The nanobody covered a surface of the thiol-disulfide oxidoreductase ResA, from Pseudomonadota, where a helical stretch mixing polar and aliphatic side chains met a largely hydrophobic group of strand and loop residues. All structures and effects on binding described here were inferred by computation, not observed experimentally.

Target sequence: MLLNTPVCDFGWKAPDFALKDPDGNSFTMSECIGEKGLLLAFVCNHCPYVQAIGDRLAANTSLLISEGFGVLAVMSNDYHSVPADAPRKMKDFSQLYDFEFPYLVDENQTVGKRYGAVCTPDFFGLNSKGELQYRGR

Starting nanobody: QVQLVESGGGLVQAGGSLRLSCAASGSIDSIDIMGWYRQAPGKERELVAAIIIFLDFIYYADSVKGRFTISRDNAKNTVYLQMNSLKPEDTAVYYCAAIDGKQKKYYWGQGTQVTVSS

The two are predicted to dock like this:
């Protein structure tokens, strides 16, 4: 049986989703894809690795946006168990680093599970057609 | 403060291959993106392929997907562009670029000519 994992499937069509930011604004992943593609990041506020790269993440994603990429981040942790990841704290985190991309709440962790994103940070690079081109942690 | 040296260009028949190299030196610790642009006569410079170093994120222009491969040797601060199945439309000067994410500053190499004959 061939393993069907997101990391190994070049050209894998990334499942679409719609999630809300902490202010309740809805974002559909496919509508956030830029002319050159999309960087999709699974991150959380309390993760030391995410905190350590916050400034670089902000600078690099700003460059990507200026080059015609979309950027989208998803928080998939159960914030009832980890209050530091709650939506209000996500808003504070985005403001701290001046993120220029939507940072969305995956309330029931369905999107994170579908993408196989079990650690943070976890980055998915999609082309303009929403097909997986690279995966990195 | 960042110096980029390209090599590997030349004349090749359609269907052939070339491998470009770009060695970076100087104040490279702040470089977040390395990549390749190309400019054909009378055309605007276009992004061909890029690596966002700390993310290991790779981009290819649609016109080169499946034919070109970008790679990086971390130890040598060198980026390569393997160009296969070359077409006359790939004829251009290829420029290595390095981008400082914090300063949003682009550094350019001198360019290397790639000519694909039919």
């Amino acid at each position: 049986m061939l393993l069907n994992t997101p990391v190994c499937d070049f050209g894998w069509k990334a499942p679409d989703f719609a999630l809300k930011d902490p202010d309740g604004n809805s974002f559909t992943m496919s509508e956030c894809i830029g002319e050159k593609g999309l960087l999709l990041a699974f991150v959380c506020n309390h993760c030391p690795y995410v905190q350590a790269i916050g400034d670089r993440l902000a600078a690099n994603t700003s460059l990507l946006i200026s080059e015609g990429f979309g950027v989208l981040a998803v928080m998939s942790n159960d914030y009832h168990s980890v209050p530091a990841d709650a939506p209000r704290k996500m808003k504070d985190f985005s403001q701290l680093y001046d993120f220029e991309f939507p940072y969305l709440v995956d309330e029931n962790q369905t999107v994170g599970k579908r993408y196989g994103a079990v650690c943070t940070p976890d980055f998915f690079g999609l082309n303009s057609k929403g097909e997986l081109q690279y995966r990195g942690r | 403060q960042v110096q980029l040296v390209e090599s590997g260009g030349g004349l090749v028949q359609a269907g052939g291959s070339l491998r470009l190299s770009c060695a970076a030196s100087g104040s490279i610790d702040s470089i977040d993106i390395m990549g390749w642009y190309r400019q054909a006569p009378g055309k605007e410079r276009e992004l061909v392929a890029a690596i966002i170093i700390f993310l290991d994120f790779i981009y290819y222009a649609d016109s080169v997907k499946g034919r070109f491969t970008i790679s990086r040797d971390n130890a040598k601060n060198t980026v390569y562009l393997q160009m296969n199945s070359l077409k006359p439309e790939d004829t251009a000067v290829y420029y290595c670029a390095a981008i400082d994410g914090k300063q949003k500053k682009y550094y350019w190499g001198q360019g290397t000519q790639v000519t694909v004959s039919s």

Residues were numbered sequentially along each chain, without an antibody numbering scheme. Each trial was built on and compared with the current lead, initially the starting nanobody.

## Trial 1: positions 32 and 54

With p.Asp32Gln/p.Phe54Tyr, the modelled interface deteriorated sharply. Asp32 in CDR1 had formed a salt bridge with target Arg56 and a hydrogen bond to Asn60, while Phe54 in CDR2 had rested against target Ile53, Arg56, Leu57 and Asn60. The variant could not be placed reliably, and either the lost charge or the added hydroxyl might have been responsible.

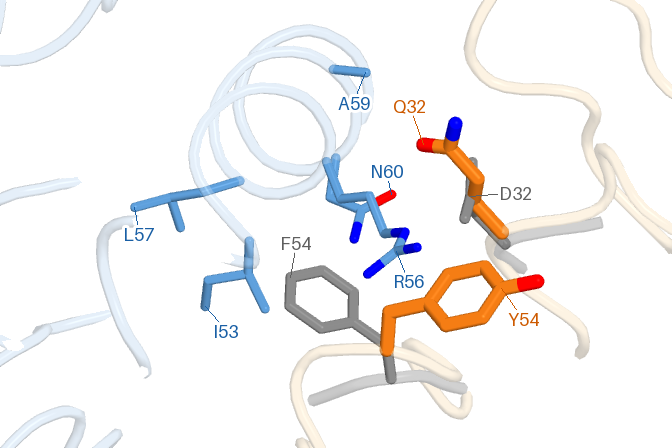
The p.Asp32Gln/p.Phe54Tyr sites near target Ile53, Arg56, Leu57 and Asn60, with old side chains gray, new ones orange and target residues blue. Dashes in these pictures mark polar contacts in a single prediction; a bond that most other predictions lack is treated as absent in the text.

## Trial 2: position 32

The single mutation p.Asp32Thr caused a severe deterioration of the modelled interface, leaving no dependable binding geometry. Threonine is neutral and branches close to the backbone, so it could not have reproduced the salt bridge to target Arg56 and may also have fitted poorly beside Asn60.

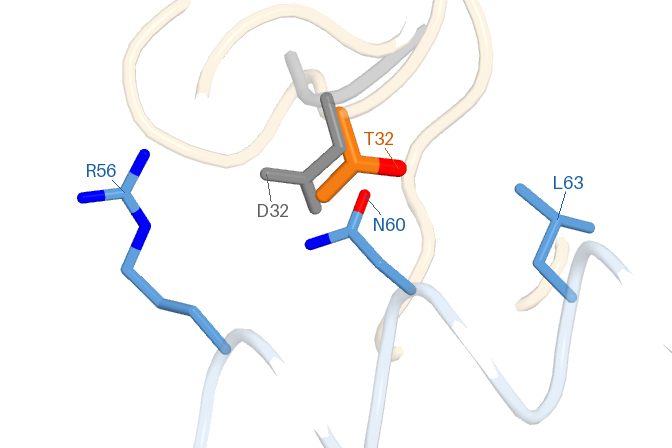
The p.Asp32Thr site with target Arg56, Asn60 and Leu63.

## Trial 3: position 101

In CDR3, p.Gly101Gln made the modelled interface deteriorate greatly. The glycine had only grazed target Ala59 and Leu63. A long polar side chain may have been hard to accommodate against these nonpolar helix residues, although the variant's placement was too uncertain to show this.

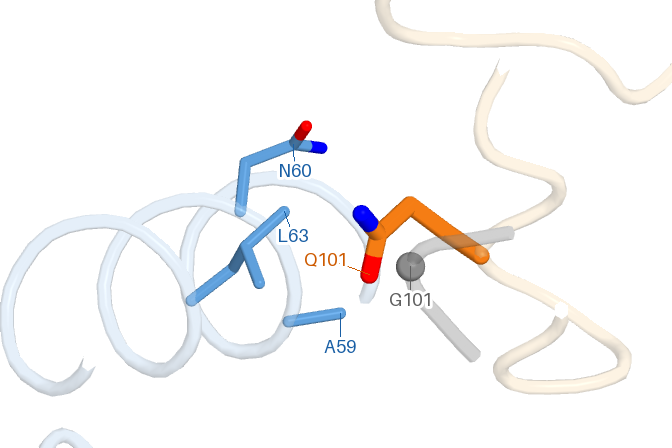
The p.Gly101Gln site with target Ala59, Asn60 and Leu63.

## Trial 4: position 59

After the framework mutation p.Tyr59Val, the modelled interface deteriorated. Tyrosine had lain against the target loop residues Lys36 and Phe69, whereas valine reached only Phe69. The smaller side chain probably could not span both as the aromatic ring had.

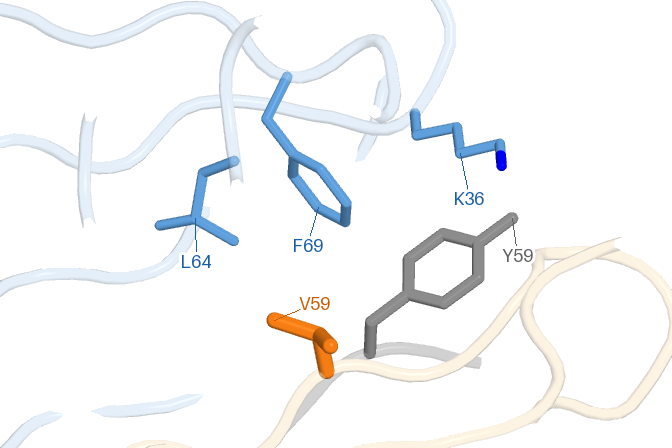
The p.Tyr59Val site with target Lys36, Leu64 and Phe69.

## Trial 5: positions 54 and 57

The CDR2 pair p.Phe54Lys/p.Phe57Ile produced a large deterioration in the modelled interface. It removed both the ring facing the target helix and the ring that had covered target Leu39, Phe69, Gly125 and Tyr134. No reliable complex emerged, so the loss of aromatic packing was only a plausible cause, and the two mutations' effects could not be separated.

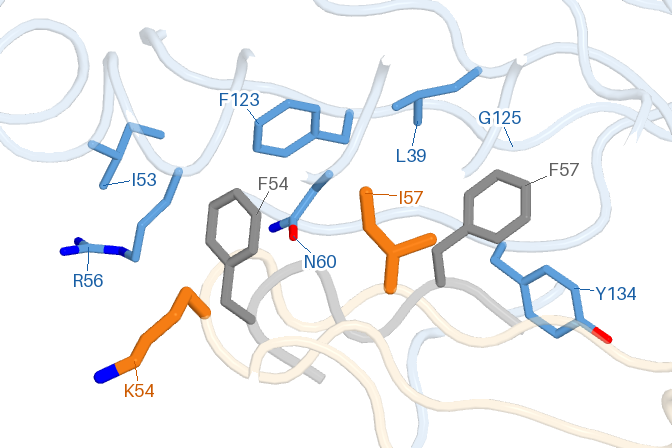
The p.Phe54Lys/p.Phe57Ile sites with target residues including Leu39, Ile53, Arg56 and Tyr134.

## Trial 6: position 101

With p.Gly101Pro, the modelled interface improved, and the variant became the current lead. Where glycine had made only glancing contact, proline sat against target Ala59, Asn60 and Leu63. Elsewhere, binder Lys65 gained packing and a hydrogen bond with target Gln133, and binder Lys104 settled against target Ser62. Given the glutamine result, bulk alone was an unlikely explanation. The compact, nonpolar ring probably suited the helix surface and may have stiffened CDR3.

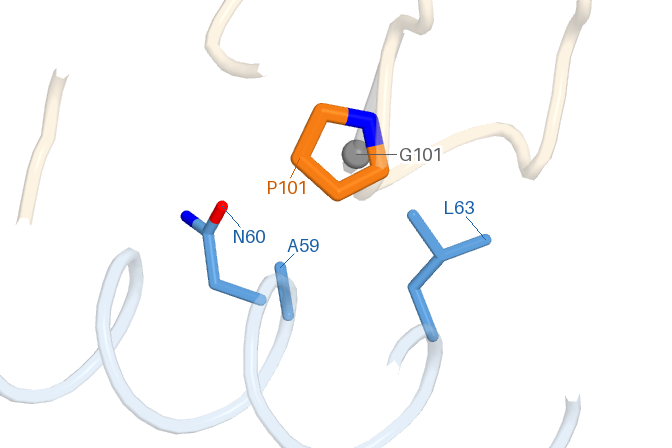
The p.Gly101Pro site with target Ala59, Asn60 and Leu63.

## Trial 7: positions 52 and 56

Introducing p.Ile52Tyr/p.Asp56Ile into CDR2 left the modelled interface about as favorable as before, and the current lead was retained. Tyrosine kept the isoleucine's contact with target Leu64 and added a hydrogen bond to Glu67, but binder position 56 lost its hydrogen bonds to target Tyr134. Binder Leu55 and Lys102 gained packing on the helix, while binder Ile58 and Lys65 lost packing on the strand. These shifts may have cancelled out.

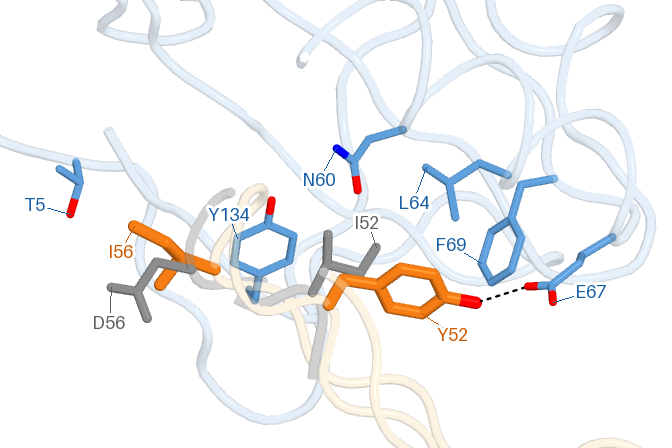
The p.Ile52Tyr/p.Asp56Ile sites with target residues including Leu64, Glu67 and Tyr134.

## Trial 8: position 104

The CDR3 mutation p.Lys104Ile led the modelled interface to deteriorate. Lysine had hydrogen-bonded to target Ser62 and lain along Ser62 and Leu63, whereas isoleucine merely brushed Leu63. This site appeared to suit a long side chain with a polar tip better than a shorter hydrophobic one.

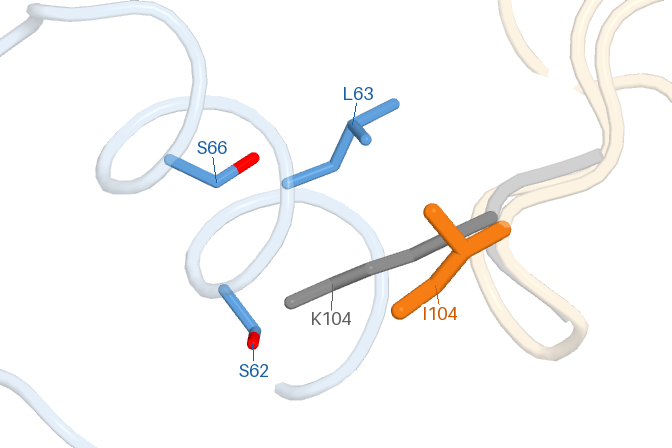
The p.Lys104Ile site with target Ser62, Leu63 and Ser66.

## Trial 9: position 102

When p.Lys102Ile was made in the same loop, the modelled interface deteriorated. Isoleucine packed against target Ala59, which lysine had scarcely reached, but binder Lys104 lost its hydrogen bond to target Ser62 and its packing against Ser62 and Leu63. The local gain apparently cost a more valuable set of neighboring interactions.

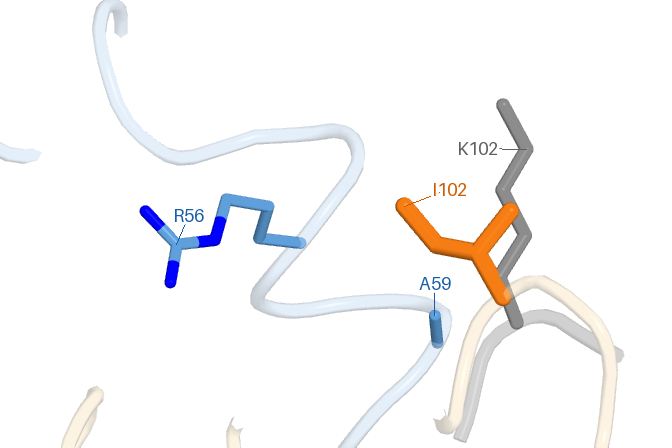
The p.Lys102Ile site with target Arg56 and Ala59.

## Trial 10: position 32

The mutation p.Asp32Asn brought a deterioration of the modelled interface. Asparagine preserved the hydrogen bond to target Asn60 but lost the packing there and the salt bridge to Arg56. Because asparagine closely matches aspartate in shape, the result pointed to the value of the negative charge.

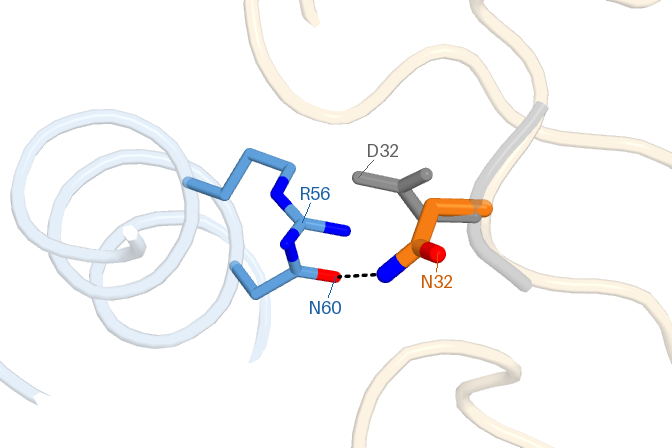
The p.Asp32Asn site with target Arg56 and Asn60.

## Trial 11: positions 32 and 56

Under p.Asp32Asn/p.Asp56Trp, the modelled interface deteriorated. Binder Asn32 held on to target Asn60 but again lacked the salt bridge. In CDR2, tryptophan exchanged the aspartate's hydrogen bonds to target Tyr134 for packing against target Pro6, Gly136 and Arg137. The new contacts did not rescue p.Asp32Asn, and the tryptophan's own effect remained unclear.

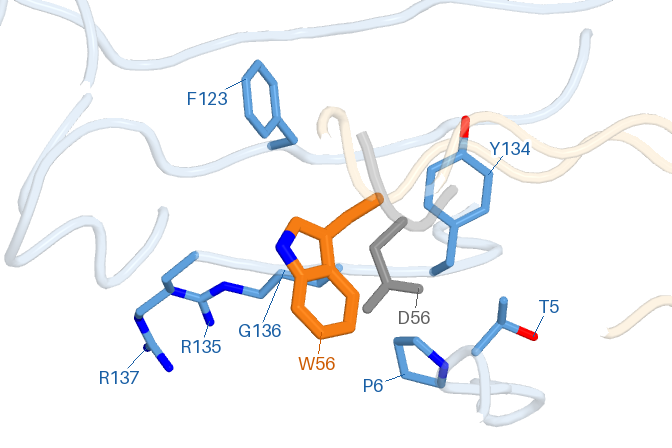
The p.Asp56Trp site with target residues including Pro6, Tyr134, Gly136 and Arg137.

## Trial 12: positions 29 and 57

The combination p.Asp29Ser/p.Phe57Met improved the modelled interface and joined Pro101 in the current lead. Binder position 29, in CDR1, had no consistent target contact before or after. In the preceding lead, binder Phe57 had touched target Gly125 and Tyr134; methionine touched Leu39 and Tyr134, while binder Lys65 lost its packing against target Gln133. Flexible methionine may have fitted the hydrophobic strands better, but the contacts did not clearly explain the gain, and neither mutation was tested alone.

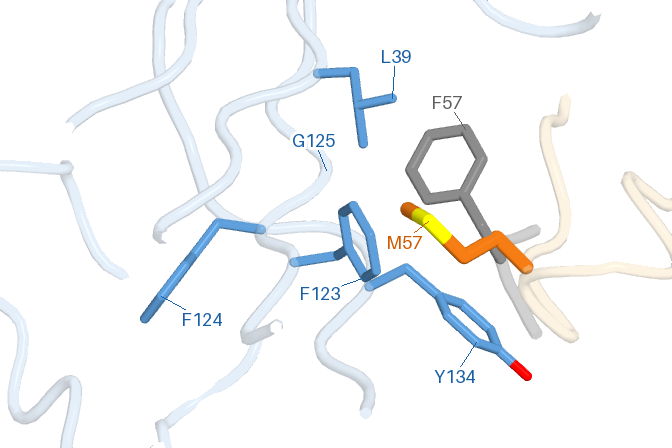
The p.Phe57Met site with target residues including Leu39, Gly125 and Tyr134.

## Trial 13: positions 52 and 106

Following p.Ile52Trp/p.Tyr106Glu, the modelled interface deteriorated severely. Tryptophan kept contact with target Leu64 and added Leu63, and binder Asp32 and Leu55 also gained packing on the helix. In CDR3, however, glutamate lost the tyrosine's packing against target Leu63 and its hydrogen bond to Glu67, and binder Lys104 lost its bond to target Ser62. These losses, repulsion from Glu67 or crowding by tryptophan could each have contributed.

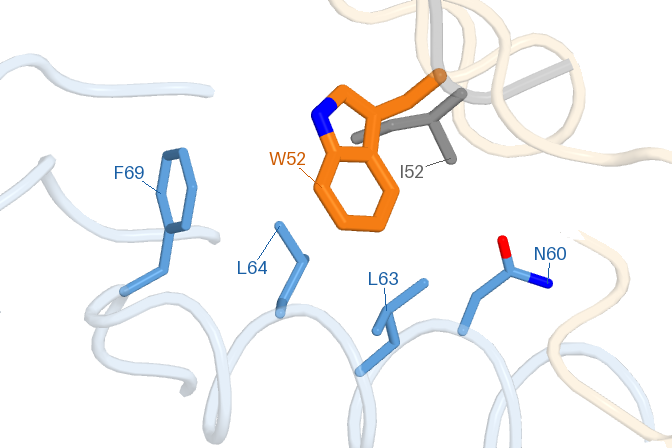
The p.Ile52Trp site with target Asn60, Leu63, Leu64 and Phe69.

## Trial 14: positions 55 and 58

The CDR2 mutations p.Leu55Tyr/p.Ile58Phe caused the modelled interface to deteriorate sharply. Tyrosine retained the leucine's contacts with target Leu39 and Phe123, reached Leu57, Asn60 and Leu64, and made a backbone hydrogen bond to Tyr134. Phenylalanine, however, lost the isoleucine's contact with target Tyr134, binder Met57 left target Leu39, and binder Lys65 lost its bond to target Gln133. The larger rings may have disturbed the loop's fit along the strands.

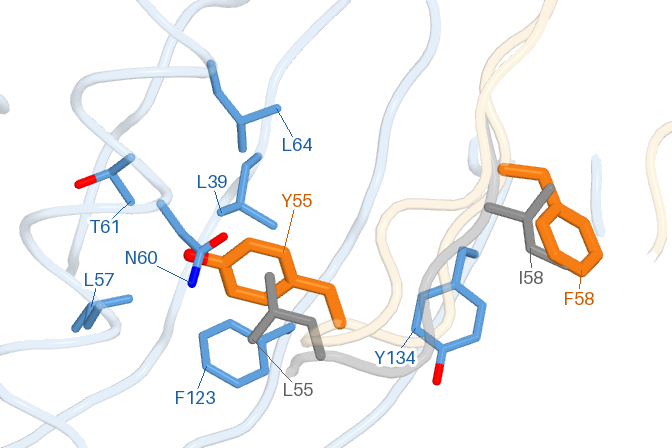
The p.Leu55Tyr/p.Ile58Phe sites with target residues including Leu39, Leu64, Phe123 and Tyr134.

## Trial 15: positions 32 and 101

Pairing a CDR1 mutation with a CDR3 reversion, p.Asp32Ser/p.Pro101Gly, gave a steep deterioration of the modelled interface. Serine kept only the hydrogen bond to target Asn60, glycine hardly met target Ala59 and Leu63, and binder Tyr106 no longer leaned on Leu63. Earlier single mutations suggested that losing the salt bridge and losing the proline both contributed.

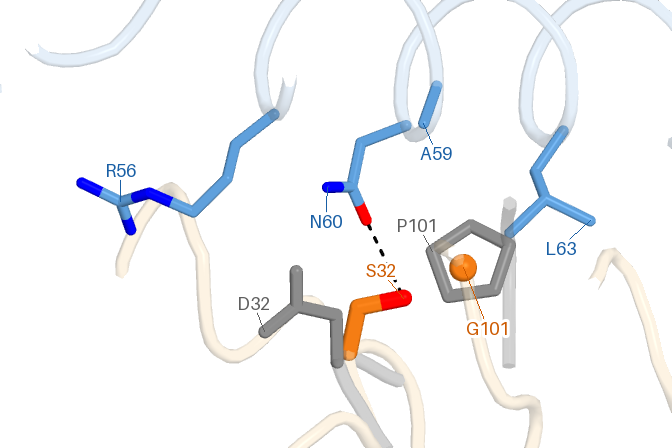
The p.Asp32Ser/p.Pro101Gly sites with target Arg56, Ala59, Asn60 and Leu63.

## Trial 16: position 54

With p.Phe54Lys alone, the modelled interface deteriorated greatly, and the nanobody's position became uncertain. Lysine would have brought a positive charge near target Arg56 while removing the ring that covered target Ile53 and Leu57. All variants at this position, including the tyrosine one, were consistent with a preference for a wholly nonpolar ring.

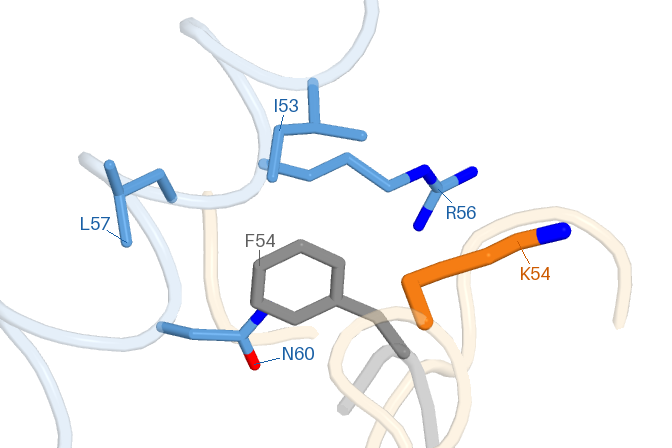
The p.Phe54Lys site with target Ile53, Arg56, Leu57 and Asn60.

## The resulting design

The best design overall carried p.Asp29Ser/p.Phe57Met/p.Gly101Pro. Its modelled interface was greatly improved over the starting one and was predicted with confidence.

Final nanobody: QVQLVESGGGLVQAGGSLRLSCAASGSISSIDIMGWYRQAPGKERELVAAIIIFLDMIYYADSVKGRFTISRDNAKNTVYLQMNSLKPEDTAVYYCAAIDPKQKKYYWGQGTQVTVSS

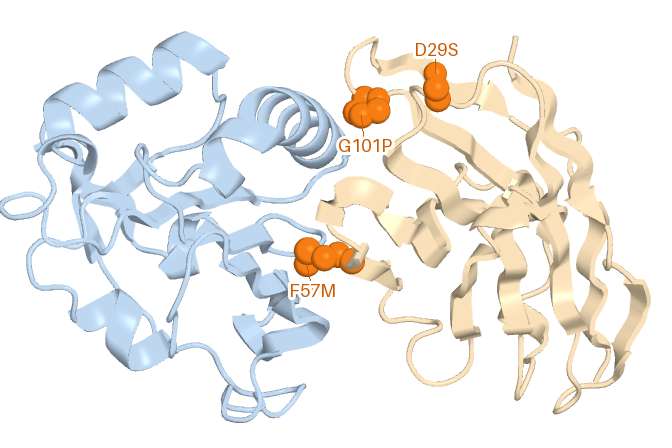
The whole final complex, with the target pale blue, the binder pale orange and the side chains changed by p.Asp29Ser/p.Phe57Met/p.Gly101Pro as orange spheres.

Along the target helix, the predictions favored a negative charge at binder position 32 opposite target Arg56, a nonpolar aromatic ring at 54 and a compact proline at 101. They also favored a long hydrogen-bond donor at binder position 104 for target Ser62 and, less certainly, tyrosine at 106 for target Leu63 and Glu67.

Over the strands and loops, they favored tyrosine at binder position 59, spanning target Lys36 and Phe69. Medium-sized hydrophobic side chains appeared to suit CDR2, as in binder Leu55, Met57 and Ile58, although that evidence came only from paired mutations.

The predictions argued against neutralizing binder Asp32 and against lysine at 54, valine at 59, glutamine at 101 or isoleucine at 102 or 104. More generally, they did not favor extra packing when it came at the expense of existing hydrogen bonds or the salt bridge.